# Fitting a nanobody to an acidic helix

How do you bind a surface lined with carboxylates? Our target, nucleoside 2-deoxyribosyltransferase from an Actinomycetes bacterium, presents a helix carrying Glu69, Asp72, Glu77 and Asp79, with the small Gly73 and Ala76 between them. Burying those acids costs them their water, and a binder must repay that cost with charge pairs, hydrogen bonds or close packing.

Here is the target: MAERDEVARARALFHSSYCRRMSRVYLAGPPYAEEYRRRADALVRELGWEPVDPMRRDFRAQTEGHEAEIVDGDLAEIDSCDAVLAAFASPDEGTAMEAWYAHSLGKRVVAYTGGTPPHPWTVYVSDAVHADLERAVRALARR

And here is the starting nanobody: EVQLVESGGGVVQPGGSLRLSCVASRIISDIKLMAWYRQTPGNQRDWLATIVTESNKLYADSVKGRFTVSRDNAKNTVYLQMNSLRPEDTALYYCRDVRRQYWGQGTLVTVSS

Modelled complex:
């Protein structure tokens, strides 16, 4: 009885530590899609995940001469994440490149279309495609 | 072929410091985008830090202010300075070449009283 209680407590402590490790999702989308980024950030946090928004390292006013550093930073952040949420409501070269990069790494890619018909490339690289943002965010947790 | 070799792990008391090193092979190593991860048994690898440039370093919240990533290009080496170590920092620590997608073999850090 007492020995089993200690094992149960040990399992609970181990399980609790494991459950505190938040999954991380990269928020890919057009640089100026501010409503998307704000809504996605909130929904991802409600899911219990950590949103990684590349616009926190905003270089828009200083892009010239910093292209490699900007891209390398984005690649590193995608590399550090468990998944990518990609907004394809409007065309964006960077979003498409980042979705492909994550796909090539075997990471989960979920596309949010906002009702825009998805391009064949969007369908190809994505594990799930949703017109609704809340449904797209919930799909991050699926295998 | 890139080889990444971590070293500097060991046993340290809580509050102590360690400096990890990651040496990349000379033959194909031009270290650019390097990161540190750690892993406990039965868990995913957790990202800790990335060096993009000397003035552009990224840190996980759990290690900000305690860990510092740096690079010595002459030695083809990346470092992780770990200060104010805690028991929960006990893990196998990995170096990663992000562009080439290689992992090192890991170096064990044990923080125990």
């Amino acid at each position: 009885m007492a020995e089993r209680d200690e094992v149960a407590r040990a399992r609970a402590l181990f399980h609790s530590s494991y459950c505190r490790r938040m999954s991380r999702v990269y928020l890919a989308g057009p640089p100026y899609a501010e409503e998307y980024r704000r809504r996605a950030d909130a929904l991802v946090r409600e899911l219990g995940w950590e949103p990684v928004d590349p616009m926190r390292r905003d270089f828009r006013a200083q892009t010239e001469g910093h292209e490699a550093e900007i891209v390398d930073g984005d690649l590193a952040e995608i590399d550090s994440c468990d998944a990518v949420l990609a907004a394809f409501a409007s065309p964006d070269e960077g979003t498409a490149m980042e979705a492909w990069y994550a796909h090539s790494l075997g990471k989960r890619v979920v596309a949010y279309t906002g009702g825009t018909p998805p391009h064949p490339w969007t369908v190809y690289v994505s594990d799930a495609v949703h017109a609704d943002l809340e449904r797209a965010v919930r799909a991050l947790a699926r295998r | 072929e890139v080889q990444l070799v971590e070293s500097g792990g060991g046993v340290v008391q809580p509050g102590g410091s360690l400096r990890l090193s990651c040496v990349a092979s000379r033959i194909i190593s031009d270290i650019k985008l390097m990161a540190w991860y750690r892993q406990t048994p039965g868990n995913q690898r957790d990202w800790l830090a990335t060096i993009v440039t000397e003035s552009n370093k990224l840190y996980a919240d759990s290690v900000k202010g305690r860990f510092t990533v740096s690079r010595d290009n002459a030695k083809n080496t990346v470092y992780l300075q770990m200060n104010s170590l805690r028991p929960e920092d006990t893990a196998l620590y990995y170096c990663r070449d992000v562009r080439r997608q290689y992992w090192g073999q890991g170096t064990l850090v044990t923080v125990s009283s």

I number each chain sequentially, without an antibody numbering scheme. Every structure here is a model, and every gain or loss in binding is computed rather than measured.

The binder's CDR loops lie along the acidic helix, while its framework reaches the target's Arg21, Arg24, Asp79 and Ser80. Each variant is built on the best design so far and compared with it.

## The loops along the acidic helix

We begin with L33W/R96E, whose affinity is estimated to be far lower than that of the starting design. The binder's Leu33, in CDR1, rests against the target's Asp72 and Ala76, and its Arg96, in CDR3, forms a salt bridge with the target's Asp79. The variant has no reliable bound model. Tryptophan may be too bulky, and glutamate would face a like charge, but we cannot separate those effects.

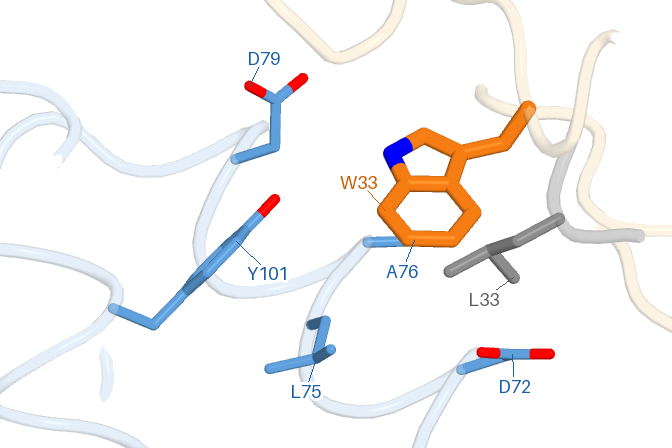
L33W near the target's Asp72, Ala76 and Asp79, with the old side chain gray, the new one orange and target residues blue. Each close-up shows one of several predicted models, with close polar atoms joined by dashes; the discussion ignores those that don't recur across predictions.

For V52R/R99T, the prediction is a large setback. Val52, in the binder's CDR2, sits against the target's Glu69 and Asp72, while Arg99 in CDR3 pairs with that same aspartate. No convincing complex emerges. Arginine may not fit where valine does, and threonine cannot supply the lost charge.

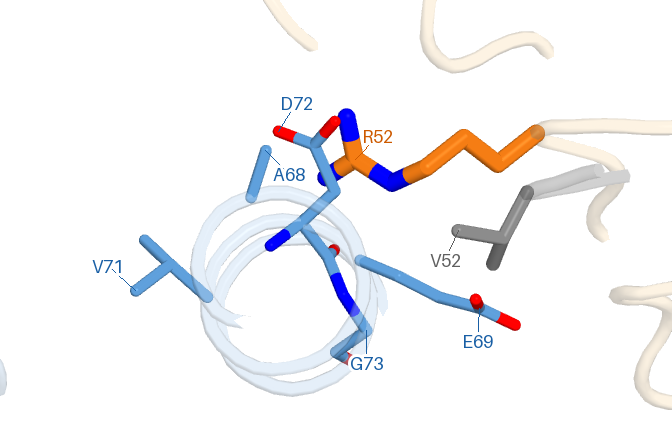
V52R laid onto the earlier design's pose, beside the target's Glu69, Asp72 and Gly73.

After T50R/L58F, modelled affinity is sharply reduced. In CDR2, the binder's Thr50 contacts the target's Ala76, and its Leu58 just grazes the target's Arg57 and Glu77. Both replacements are larger, so crowding is plausible, though the variant's placement is too uncertain to show it.

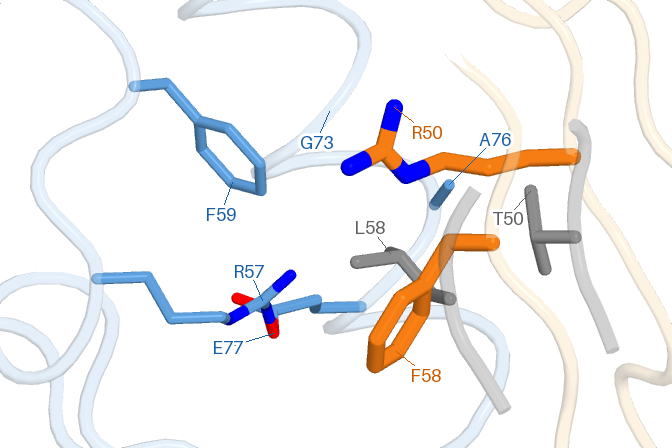
T50R and L58F near the target's Arg57, Ala76 and Glu77.

If we introduce L33R/T53R, the target is expected to find a much looser partner. The binder gives up its leucine against the target's Asp72 and Ala76, and a CDR2 threonine that hydrogen-bonds to the target's Glu69. No dependable pose results. Positive charge seems a natural match for this helix, but presumably it helps only where the side chain fits.

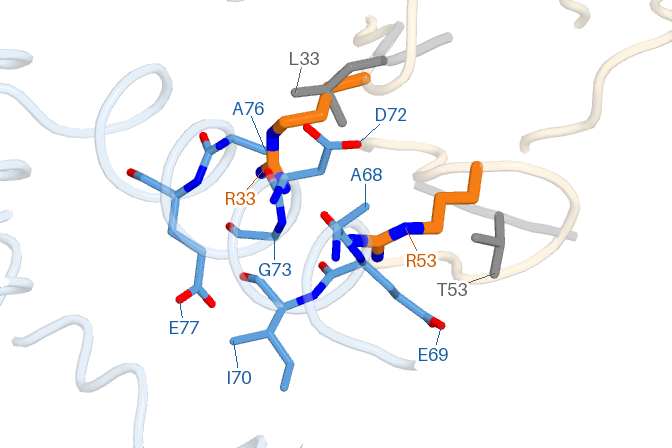
L33R and T53R laid onto the earlier design's pose, near the target's Glu69, Asp72 and Ala76.

The V52H/R96I variant's estimated affinity falls far below the starting design's, and again the binding geometry is unresolved. Histidine puts a polar ring where the binder's compact valine meets the target's Glu69 and Asp72. Isoleucine removes the charge that pairs with the target's Asp79. Either could be responsible.

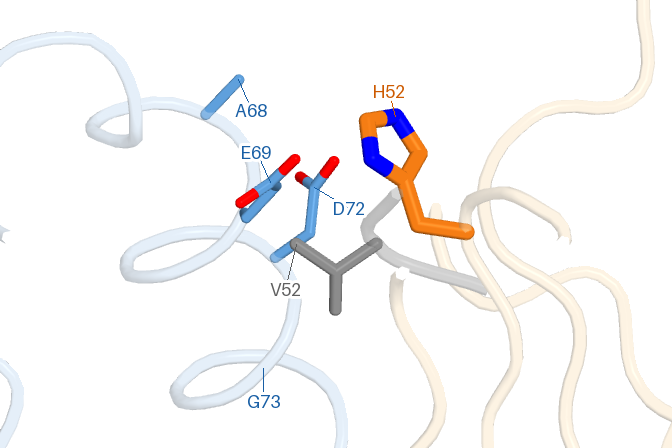
V52H beside the target's Glu69, Asp72 and Gly73.

## Around the target's Asp72

L33N/N56T comes out as a predicted setback. The binder's new Asn33 still touches the target's Asp72 and hydrogen-bonds to both its side chain and backbone, but no longer reaches Ala76. In CDR2, Thr56 keeps the original asparagine's hydrogen bond to the target's Glu69 while losing its packing, and the whole pose shifts. I infer that extra hydrogen bonds, which compete with water, do not make up for a poorer fit.

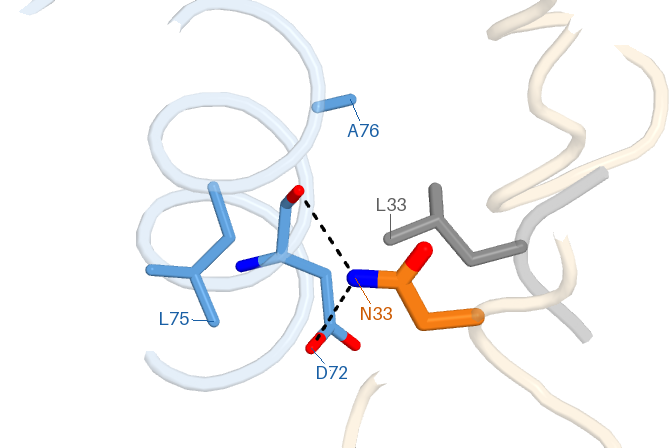
L33N beside the target's Asp72, Leu75 and Ala76.

Computed affinity after R99K/Q101W is greatly reduced. In the starting CDR3, Arg99 pairs with the target's Asp72 and Gln101 leans on the target's Leu105. The variant cannot be placed with confidence. Lysine preserves the charge but lacks arginine's reach and flat hydrogen-bonding group, while tryptophan may be too large for its site.

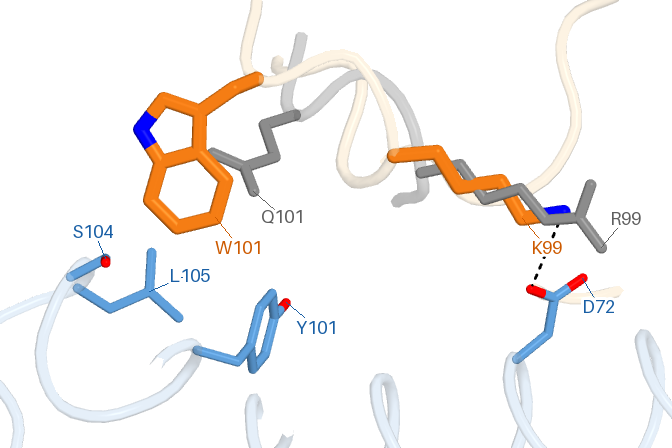
Q101W and R99K near the target's Asp72, Ser104 and Leu105.

Put T53I/R99H into the binder, and the model predicts a far looser partner, with no settled pose. Isoleucine lacks the hydroxyl that the binder's Thr53 offers the target's Glu69. Histidine, shorter than arginine and mostly neutral, is a poor counterion for the target's Asp72. Two polar contacts are probably lost together.

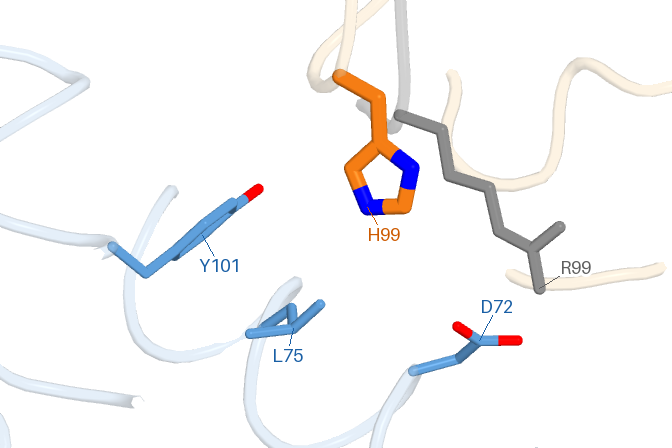
R99H near the target's Asp72, Leu75 and Tyr101.

We estimate a much lower affinity for L33D/L58I than for the starting design. There is no trustworthy complex to inspect, but aspartate at binder position 33 would replace a hydrophobic contact with a negative charge next to the target's Asp72. Repulsion is a reasonable guess, although reshaping Leu58 at the binder's edge may also contribute.

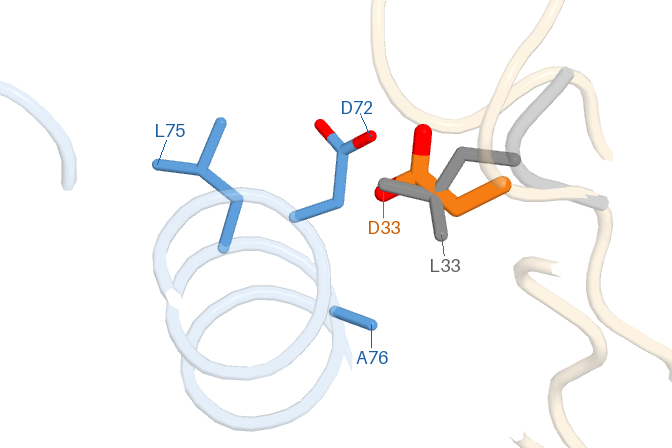
L33D laid onto the earlier design's pose, beside the target's Asp72, Leu75 and Ala76.

## CDR2 and the target's Glu69

In the calculations, T53S/N56G is a setback. The binder's Thr53 and Asn56 each hydrogen-bond to the target's Glu69 and lie against it, whereas neither serine nor glycine holds a stable contact. The binder's Leu33 also slips off the target's Ala76. Trimming both side chains apparently leaves this part of the loop with little to grip.

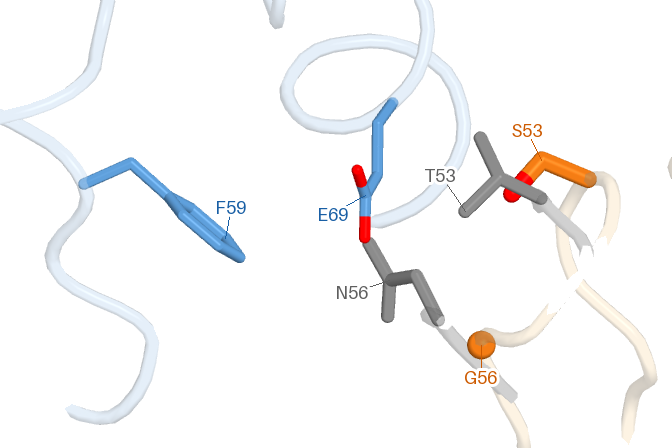
T53S and N56G near the target's Phe59 and Glu69.

With N56L/K57L, predicted affinity is improved. The binder's Leu56 gives up asparagine's hydrogen bond but lies against both Glu69 and Arg57 of the target. Binder position 57 makes no lasting contact as lysine or leucine. Elsewhere, the binder's Val52 gains the target's Gly73, while its Leu33 loses Ala76.

Charged side chains have hydrocarbon stems, and covering them may be worth more here than a hydrogen bond. That would fit the threonine and glycine variants at position 56, though no variant isolates the effect. We carry both substitutions forward.

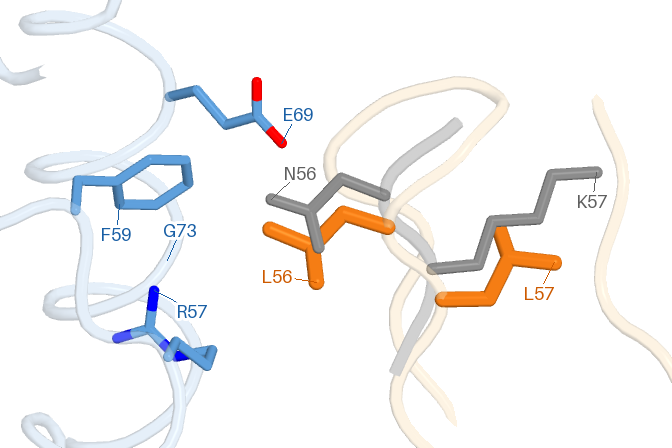
N56L and K57L near the target's Arg57, Glu69 and Gly73.

Add V52L/S55D, and the target is expected to find a much looser partner than the best design so far. The binder's Val52 now nestles against the target's Asp72 and Gly73, and its Ser55 brushes the target's Glu69. The variant yields no credible pose. Leucine may overfill the space, and aspartate would bring one acid up to another.

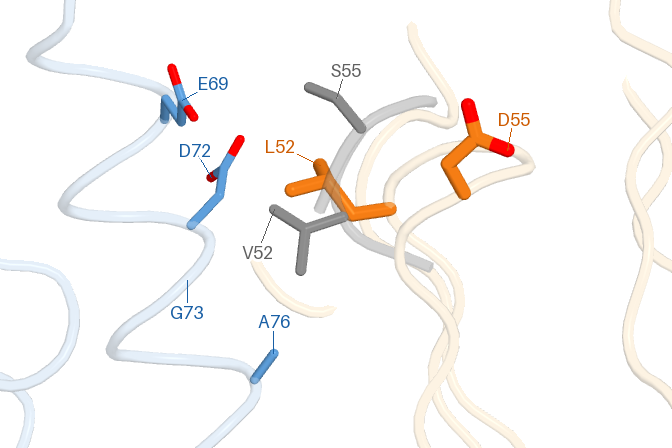
V52L and S55D near the target's Glu69, Asp72 and Gly73.

## CDR3 and the surrounding contacts

The R100H/Q101R variant's affinity is estimated to be higher than that of the best design so far. The binder's Arg101 keeps glutamine's contact with the target's Leu105 and adds hydrogen bonds to the side chain and backbone of the target's Ser104. Arginine's long stem and terminal donors suit that double job. Binder position 100 has no persistent contact before or after, so Arg101 is the likelier cause, though an indirect effect of His100 is possible. Both stay in.

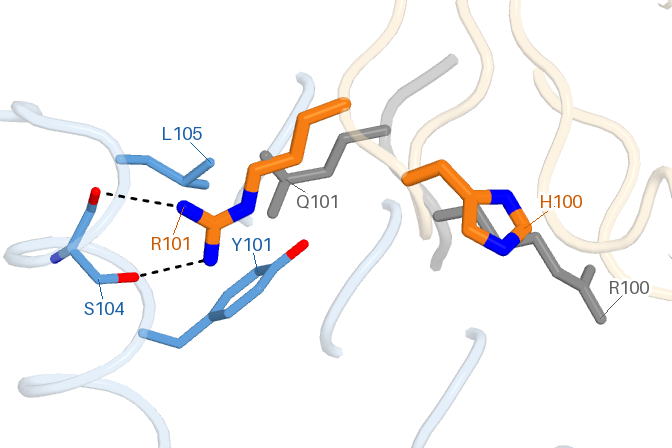
Q101R and R100H near the target's Tyr101, Ser104 and Leu105.

For I31L/V98I, the computed verdict is an improvement. In CDR3, the binder's Val98 touches the target's Asp79, and isoleucine, one carbon larger, reaches Ala76 as well. Position 31 in the binder's CDR1 stays without a stable contact, and its Thr53 stops packing against the target's Glu69. Filling a small gap by the alanine could explain the gain, although the substitutions are only tested together. We keep both.

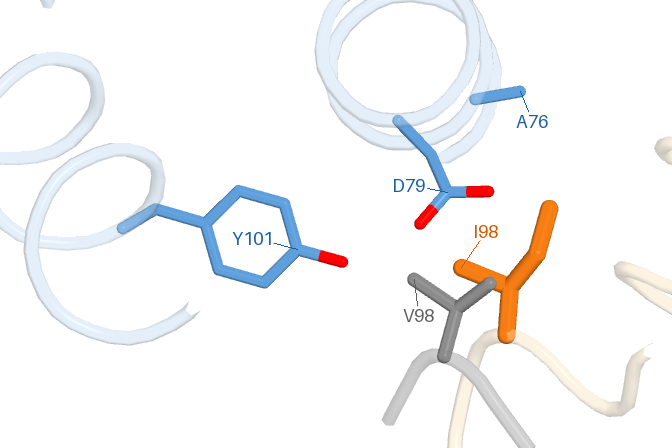
V98I beside the target's Ala76, Asp79 and Tyr101.

After L58I/R96V, predicted affinity is heavily reduced. The binder's Ile58 makes firmer contact with the target's Ala76 than leucine does, but Val96 loses both the salt bridge and the packing with the target's Asp79. The pose moves, pulling the binder's Leu56 off the target's Glu69 and its Ile98 off Ala76. I suspect the missing arginine, since every variant that replaces it fares badly, but the other variant containing L58I does too.

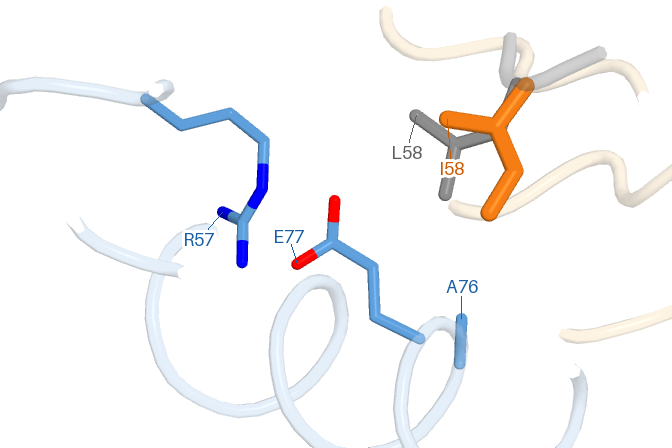
L58I near the target's Arg57, Ala76 and Glu77.

## The whole interface

The best design overall carries I31L/N56L/K57L/V98I/R100H/Q101R. It is predicted to bind far better than the start, and its interface is modelled with confidence.

Its sequence is: EVQLVESGGGVVQPGGSLRLSCVASRIISDLKLMAWYRQTPGNQRDWLATIVTESLLLYADSVKGRFTVSRDNAKNTVYLQMNSLRPEDTALYYCRDIRHRYWGQGTLVTVSS

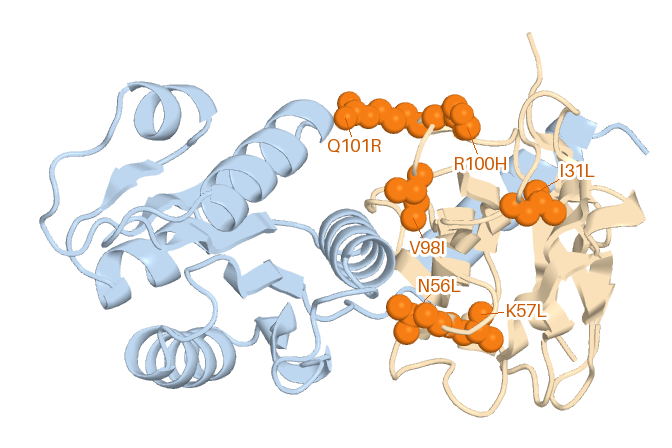
The final complex, with the target pale blue, the binder pale orange and side chains that differ from the start as orange spheres.

So what does this target want? The predictions favor well-placed positive charges facing its acids. The binder's Arg96 pairs with the target's Asp79, which its Tyr37 also hydrogen-bonds. In the final model, the salt bridge to the target's Asp72 comes from the binder's Lys32 rather than Arg99, although every variant replacing Arg99 is predicted to bind much worse.

Along the same helix, the models favor moderately sized aliphatic side chains. The binder's Leu33, Val52, Leu56 and Ile98 together cover the target's Glu69, Asp72, Gly73, Ala76 and Asp79. At binder position 101, they favor an arginine that lies on the target's Leu105 and hydrogen-bonds to its Ser104.

The unaltered framework completes the interface. The binder's Arg45 backbone and Asp46 side chain hold the target's Arg21, its Trp47 meets the target's Arg24 and Ser80, and its Thr40, Pro41 and Asn43 touch the target's Phe14 and Tyr18.

The predictions argue against new acids facing the helix, bulkier residues at binder positions 33, 50 and 52, trimming positions 53 and 56, and removing Arg96 or Arg99. Because the substitutions come in pairs, each of those warnings is an inference. Overall, the models favor keeping the charge pairs and packing a little more closely around them.